# Side-chain replacements in a minibinder against a viral MazG-domain protein

A phenylalanine stands out on one helix of the target, a large aromatic ring flanked in sequence by asparagine and glutamine, with acidic residues and leucines nearby. The target is a viral NTP pyrophosphohydrolase MazG putative catalytic core domain-containing protein, and the design is an 87-residue minibinder.

Target sequence: MIDDVKIDMTSSFNASMAVPPRSMGFVMGKLMEEVGEFAKSLNQPERCDERPVGEAADIMNCVCDMLYLQYKEDYPKLSETQIVDLIKTELNFQLNLKAEKWMIKACTK

Starting binder: GIPLTEDESRAVDLLAILLVIYAKRGRDLRPLLRNNPRAAELTKAQFGFSSFDDLIDAIEDFVAKTGPSNDFTYAEIRDHLFRKGGQ

Computed backbone of the complex, before any changes:
């Protein structure tokens, strides 16, 4: 139906490669905070300076940063560029797979 | 091998890495091939395999020889696949 929907995460991964060391626990805490802010932006927009899409971007950046940290730990001989390319490729594969499963579930009993 | 554009070559490299990662985890490799049909065909052709079953067998052989660790480079995977496929 729609074609060529892409989101450019280049700046996000460049930041992940450039910023100082941080623990998975710290980034997970940031993720939970941003999920709360996103919910607030939708349910109480008058109490939130940030647009909902801004909070969504914060969530996406946190998720990608957590993947970056995990892949670096899991694949110690891959370069940072290879890690980012791998995350992109595998994430696209998983998004496609899970969207297909979701469609099948929605269209069957 | 076959002549590949830069983008095609990168896609082949990344698919080969993913196949090894999933094989080391004991995952079924066929969904990766089905979801990436062009990259899968290019990978088969690049390394000279007659079938996807032969490609899968070569990936599984690499995993058997290197064990469960993710301590590998693409060059190691590529060199192994060229040997098994005949390129």
């Amino acid at each position: 139906m729609i074609d060529d929907v892409k989101i450019d995460m280049t700046s996000s991964f460049n930041a992940s490669m450039a910023v100082p060391p941080r623990s998975m626990g710290f980034v997970m805490g940031k993720l939970m905070e941003e999920v709360g802010e996103f919910a607030k932006s939708l349910n109480q927009p008058e109490r939130c300076d940030e647009r909902p899409v801004g909070e969504a971007a914060d969530i996406m950046n946190c998720v990608c940063d957590m993947l970056y940290l995990q892949y670096k730990e899991d694949y110690p001989k891959l370069s940072e560029t290879q890690i980012v390319d791998l995350i992109k490729t595998e994430l696209n594969f998983q998004l496609n797979l899970k969207a297909e499963k979701w469609m099948i579930k929605a269209c069957t009993k | 091998g076959i002549p590949l554009t830069e983008d095609e070559s990168r896609a082949v490299d990344l698919l080969a890495i993913l196949l090894v990662i999933y094989a080391k985890r004991g995952r079924d490799l066929r969904p990766l091939l089905r979801n990436n049909p062009r990259a899968a065909e290019l990978t088969k052709a690049q390394f000279g395999f007659s079938s996807f079953d032969d490609l899968i067998d070569a990936i599984e052989d690499f995993v058997a020889k290197t064990g469960p660790s993710n301590d590998f480079t693409y060059a190691e995977i590529r060199d192994h696949l060229f040997r098994k496929g005949g390129q």

Every statement about binding here rests on computed structures and scores, with no experimental measurement behind it. All replacements are in the binder, and each candidate is built from and compared with the best design so far. The starting design has no reliably predicted placement on the target.

## p.Arg10Glu

Replacing Arg10 with glutamate in the binder's first helix ranks worse than the start. Reversing the charge may be unfavorable against an acidic target surface, but neither model is certain enough to assign contacts.

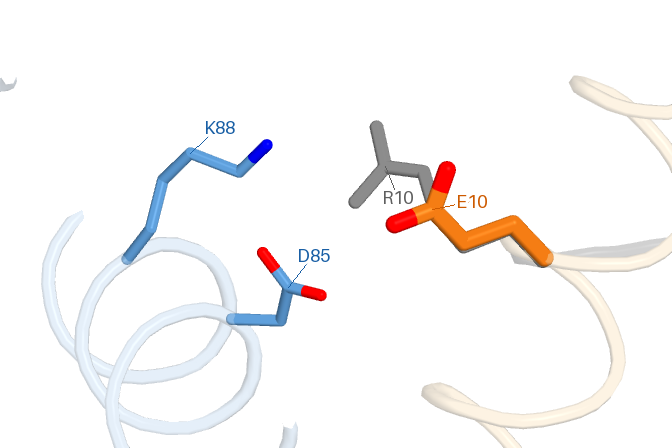
The p.Arg10Glu replacement, with the old side chain in gray, the new one in orange, and target Asp85 and Lys88 in blue. Throughout, dashed lines are the polar contacts of just the one model drawn; the text follows the consensus of the predictions, so the two can differ.

## p.Asp71Asn

The loop replacement p.Asp71Asn leaves the ranking essentially unchanged and is not kept. It removes a negative charge while preserving size, and the binder's placement remains uncertain.

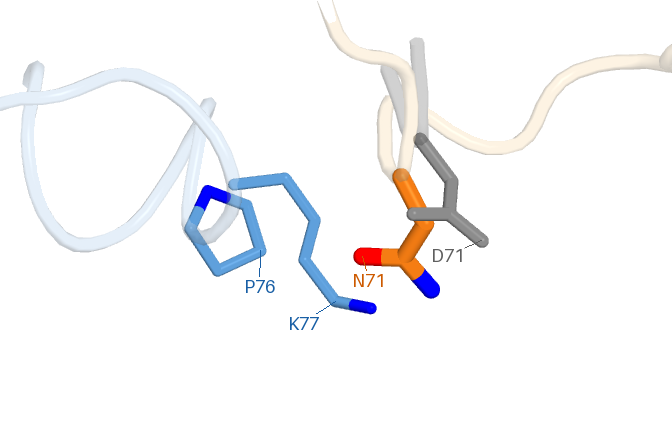
The p.Asp71Asn replacement with target Pro76 and Lys77.

## p.Ile17Trp and p.Arg25Tyr

Together, p.Ile17Trp and p.Arg25Tyr are predicted to diminish binding. The first helix gains two aromatic side chains and loses a positive charge. The effects cannot be separated, and no dependable contacts explain the result.

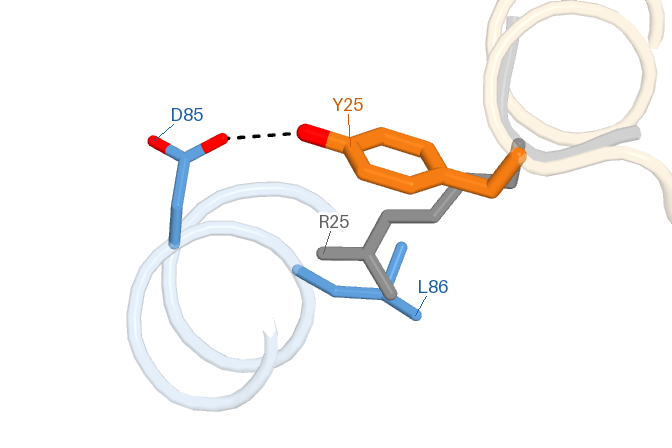
The p.Arg25Tyr replacement with target Asp85 and Leu86, the old binder overlaid on the new pose.

## p.Arg10Glu and p.Leu18Lys

The candidate combining p.Arg10Glu with p.Leu18Lys is inferior by the score. Lysine puts a charge at a hydrophobic position in the first helix. Since Glu10 already ranks worse alone and the docking is unresolved, the lysine's share is unknown.

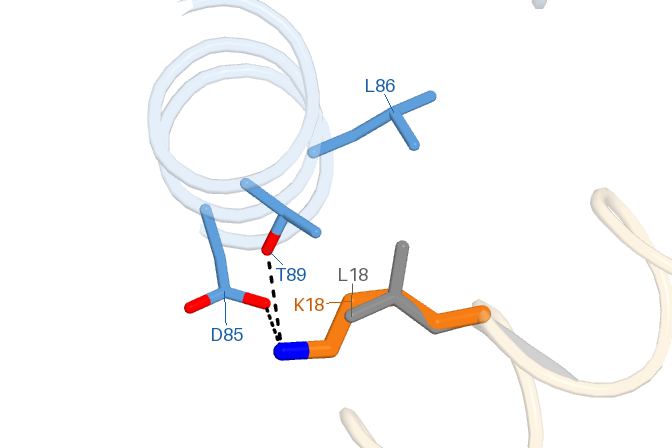
The p.Leu18Lys replacement with target Asp85, Leu86 and Thr89, the old binder overlaid on the new pose.

## p.Arg25Lys and p.Phe72Asn

Pairing p.Arg25Lys with p.Phe72Asn ranks worse. The helix keeps its positive charge, while the loop trades an aromatic ring for a small amide. Lost hydrophobic surface is a possible cause, though neither replacement is tested alone.

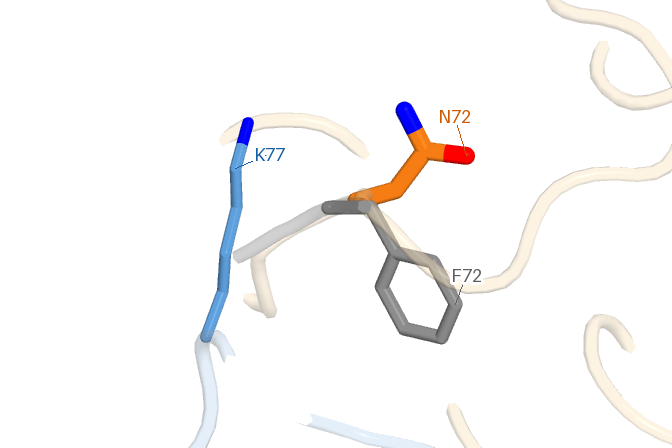
The p.Phe72Asn replacement with target Lys77.

## p.Asn70Ile

Predicted binding diminishes with p.Asn70Ile. Asparagine tolerates backbone turns that branched isoleucine adopts poorly, so the loop's shape may suffer. The models offer no trustworthy interface to examine.

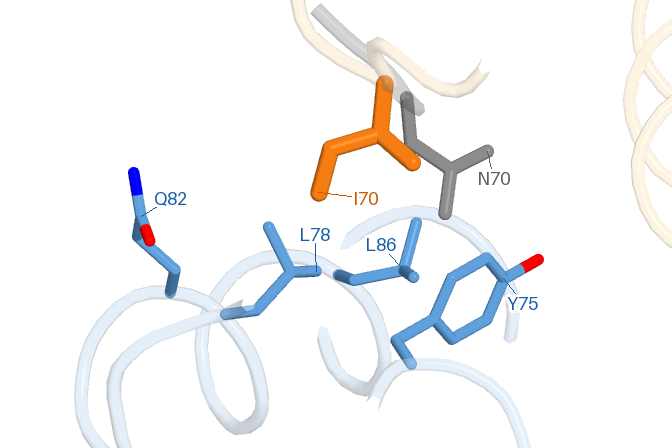
The p.Asn70Ile replacement with target Tyr75, Leu78, Gln82 and Leu86, the old binder superposed on the new pose.

## p.Arg25Val

By the score, p.Arg25Val is inferior to the start. Valine is short, uncharged and less suited to a helix than arginine. With the placement in doubt, contacts cannot say which difference matters.

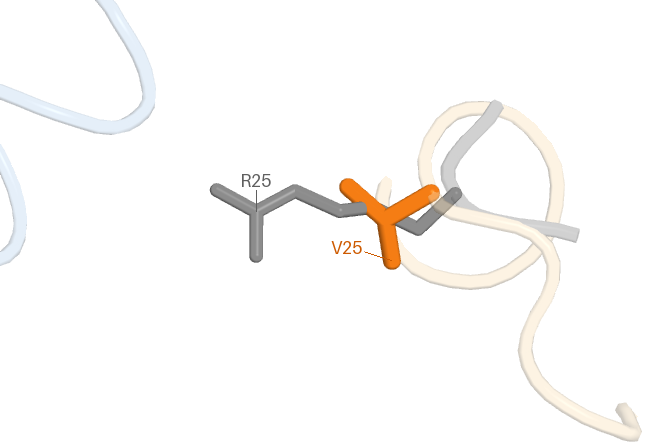
The p.Arg25Val replacement, with the old binder superposed on the new pose and no target residue near enough to draw.

## p.Ile21Arg

The p.Ile21Arg candidate ranks worse. A long, charged side chain interrupts a hydrophobic stripe on the binder's first helix, which plausibly harms packing, although neither version docks convincingly.

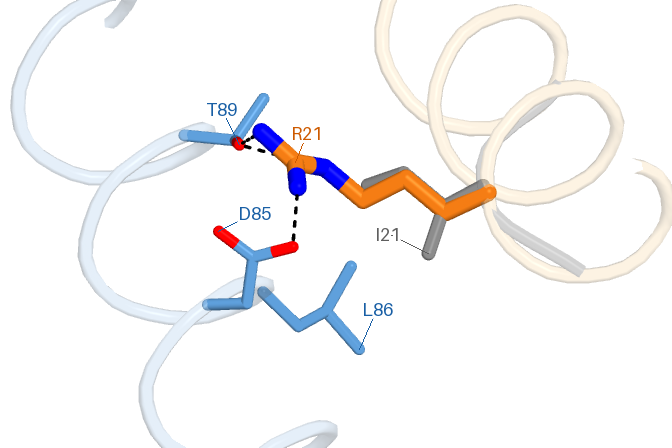
The p.Ile21Arg replacement with target Asp85, Leu86 and Thr89, the old binder overlaid on the new pose.

## p.Leu32Ile

In the second helix, p.Leu32Ile scores about level with the start and is set aside. The side chain changes its branching but remains hydrophobic, and the docking stays unresolved.

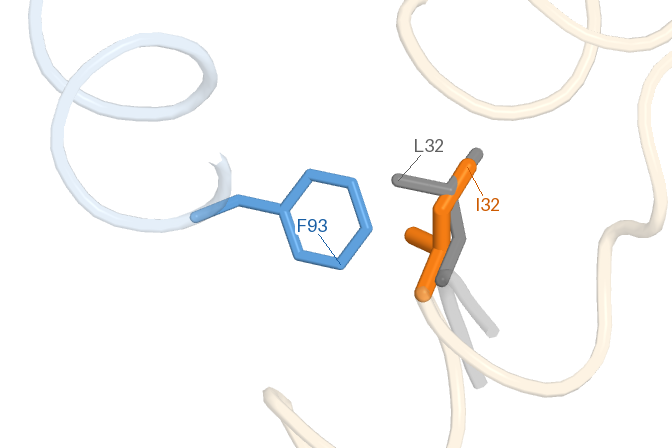
The p.Leu32Ile replacement with target Phe93.

## p.Ile21Lys

Lysine in place of Ile21 is predicted to diminish binding. No contacts can be assigned, but lysine and arginine both losing to isoleucine suggests that this position prefers a compact hydrophobic group to a long cation.

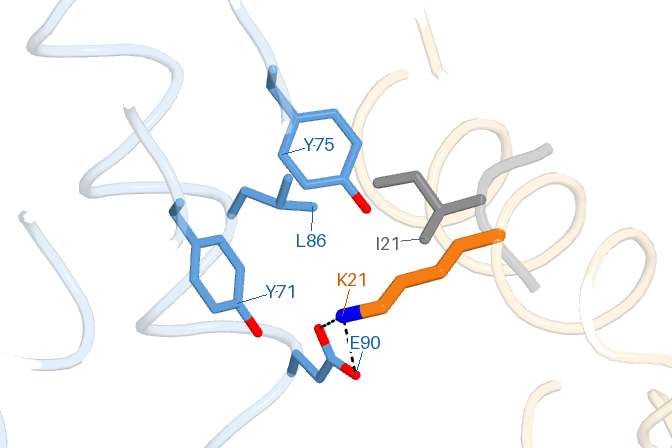
The p.Ile21Lys replacement with target Tyr71, Tyr75, Leu86 and Glu90.

## p.Tyr22His and p.Asn70Lys

With p.Tyr22His and p.Asn70Lys, the design is inferior by the score. Histidine lacks tyrosine's reach and hydroxyl on the first helix, and lysine adds charge to the loop. Either could be responsible, and the uncertain pose does not settle which.

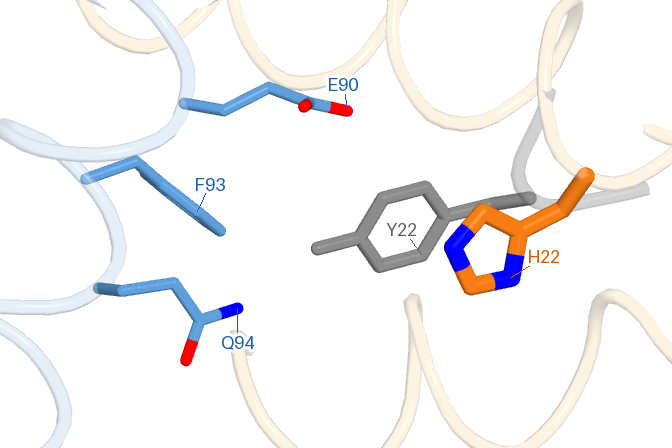
The p.Tyr22His replacement with target Glu90, Phe93 and Gln94.

## p.Arg10Pro

The p.Arg10Pro candidate ranks worse, so the start remains the best design so far. Both proline and glutamate remove arginine's positive charge, which may be their shared cost. Proline can also distort a helix because it lacks a backbone amide hydrogen.

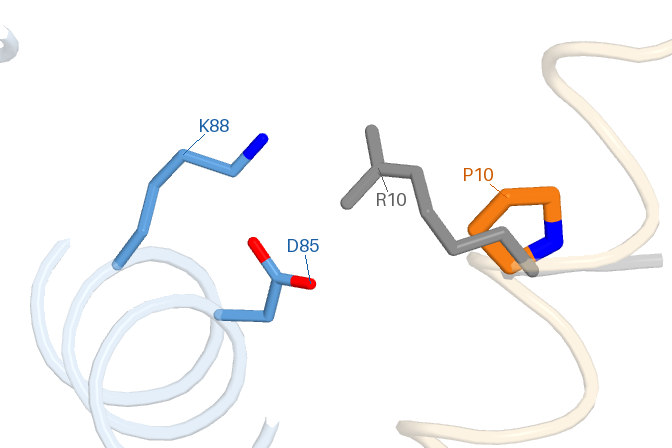
The p.Arg10Pro replacement with target Asp85 and Lys88.

## p.Asp13Gln

The first-helix replacement p.Asp13Gln ranks far better and becomes the best design so far. Where the Asp13 design has no reliable placement, binder Gln13 now lies against target Gln82 and forms a hydrogen bond with it.

Glutamine reaches farther than aspartate and can both donate and accept hydrogen bonds, which suits an amide partner. Removing a negative charge may also ease the approach to a target helix bearing Asp85.

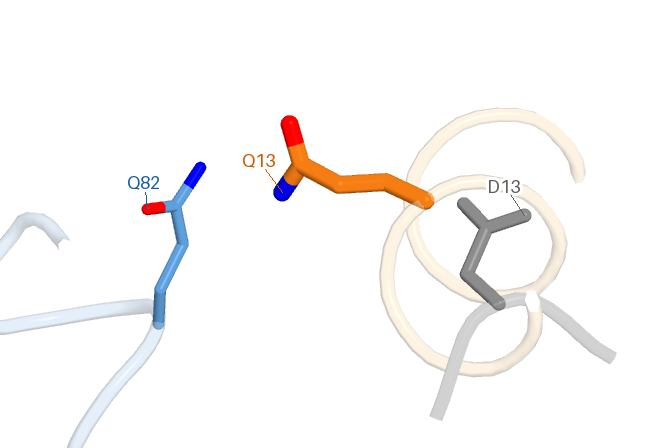
The p.Asp13Gln replacement with target Gln82.

## p.Leu32Ile and p.Thr73Ser

Adding p.Leu32Ile and p.Thr73Ser gives a candidate that is superior by the score, and both are carried forward. At this stage neither leucine nor isoleucine at binder position 32 contacts the target consistently. In the loop, Thr73 rests against target Lys77, whereas the smaller Ser73 only grazes it.

Elsewhere, binder Tyr22 gains a hydrogen bond to target Glu90, and binder Glu76 gains a salt bridge with target Lys77, while Gln13 loses its packing against target Gln82. The benefit may therefore come from a shift across the interface. Neither replacement can take sole credit, since the neutral result for p.Leu32Ile comes from a different background.

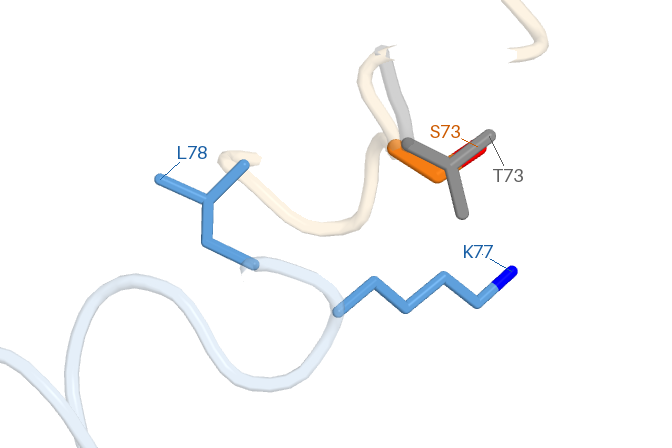
The p.Thr73Ser replacement with target Lys77 and Leu78.

## p.Leu14Ala

Shortening Leu14 to alanine is predicted to boost binding greatly, and the replacement is kept. Both side chains sit against target Asp85, so the changes in contact lie elsewhere on the first helix. Binder Gln13 regains its packing with target Gln82, binder Ile17 moves from target Gln82 to Leu86, and binder Leu18 meets target Glu90. Binder Arg25 gives up a hydrogen bond to target Tyr75 and a salt bridge with target Glu90.

A reasonable inference is that leucine is too bulky opposite the aspartate. Small, helix-favoring alanine may let its neighbors seat better, outweighing the lost polar contacts.

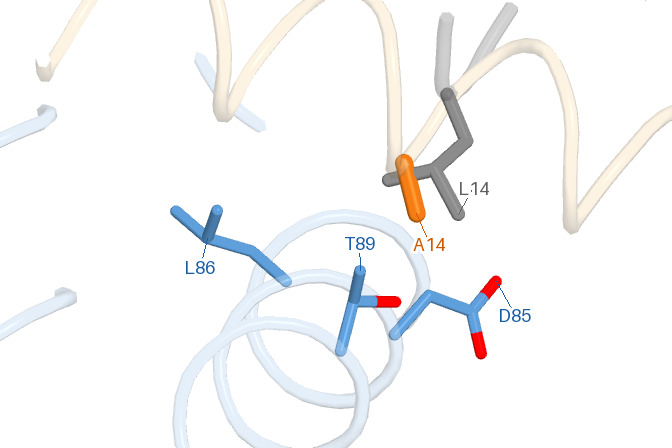
The p.Leu14Ala replacement with target Asp85, Leu86 and Thr89.

## p.Asn35Ser

The ranking hardly moves with p.Asn35Ser, and asparagine stays. On the second helix, Asn35 touches target Phe93 and hydrogen-bonds to target Asn96. Serine keeps only the ring contact, suggesting that the hydrogen bond contributes little.

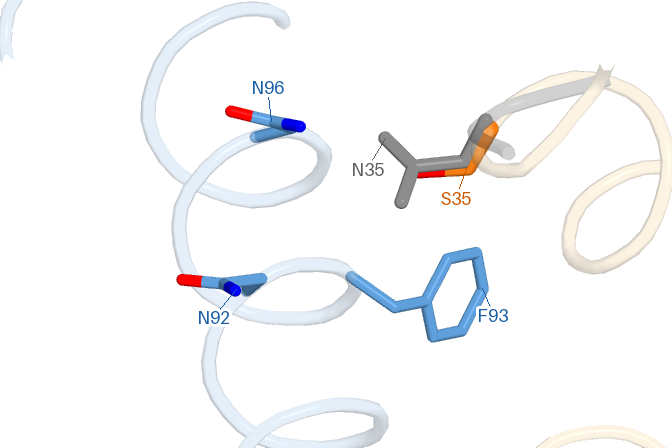
The p.Asn35Ser replacement with target Asn92, Phe93 and Asn96.

## The design with p.Asp13Gln, p.Leu14Ala, p.Leu32Ile and p.Thr73Ser

The best design overall carries these four replacements. It ranks far better than the start, and its interface is predicted with confidence.

Its sequence: GIPLTEDESRAVQALAILLVIYAKRGRDLRPILRNNPRAAELTKAQFGFSSFDDLIDAIEDFVAKTGPSNDFSYAEIRDHLFRKGGQ

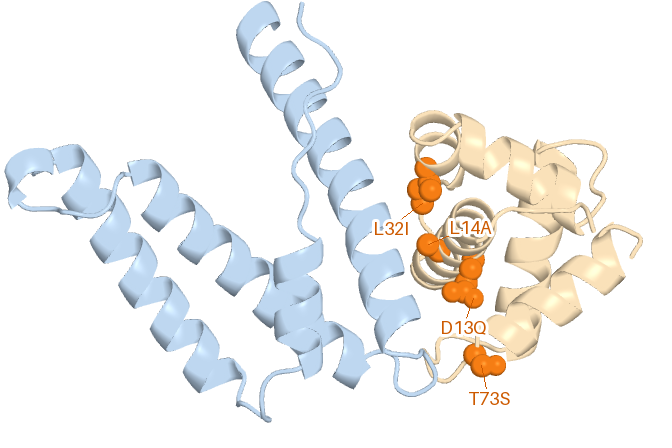
The whole complex, with the target in pale blue, the binder in pale orange, and side chains that differ from the start as orange spheres.

The predictions favor a binder helix with a hydrophobic center: Ile17, Leu18 and Ile21 gather around target Leu86 and extend to target Leu78, Thr89 and Tyr75, respectively. At one end, binder Arg10 forms a salt bridge with target Asp85. At the other, binder Tyr22 hydrogen-bonds to target Glu90 and Gln94 and leans on target Phe93.

Binder Pro31, Ile32 and Asn35 also cover that phenylalanine. In the binder's loop, Asn70 and Phe72 meet target Tyr75, and Asp71 pairs with target Lys77, though the value of that charge is untested in this design.

The strongest predicted preferences are for a neutral amide at binder position 13, facing target Gln82, and a small side chain at 14, facing target Asp85. The predictions disfavor aspartate at 13 and leucine at 14. More tentatively, because those comparisons involve uncertain poses, they also favor avoiding glutamate or proline at 10, a positive charge at 21, valine at 25 and isoleucine at 70.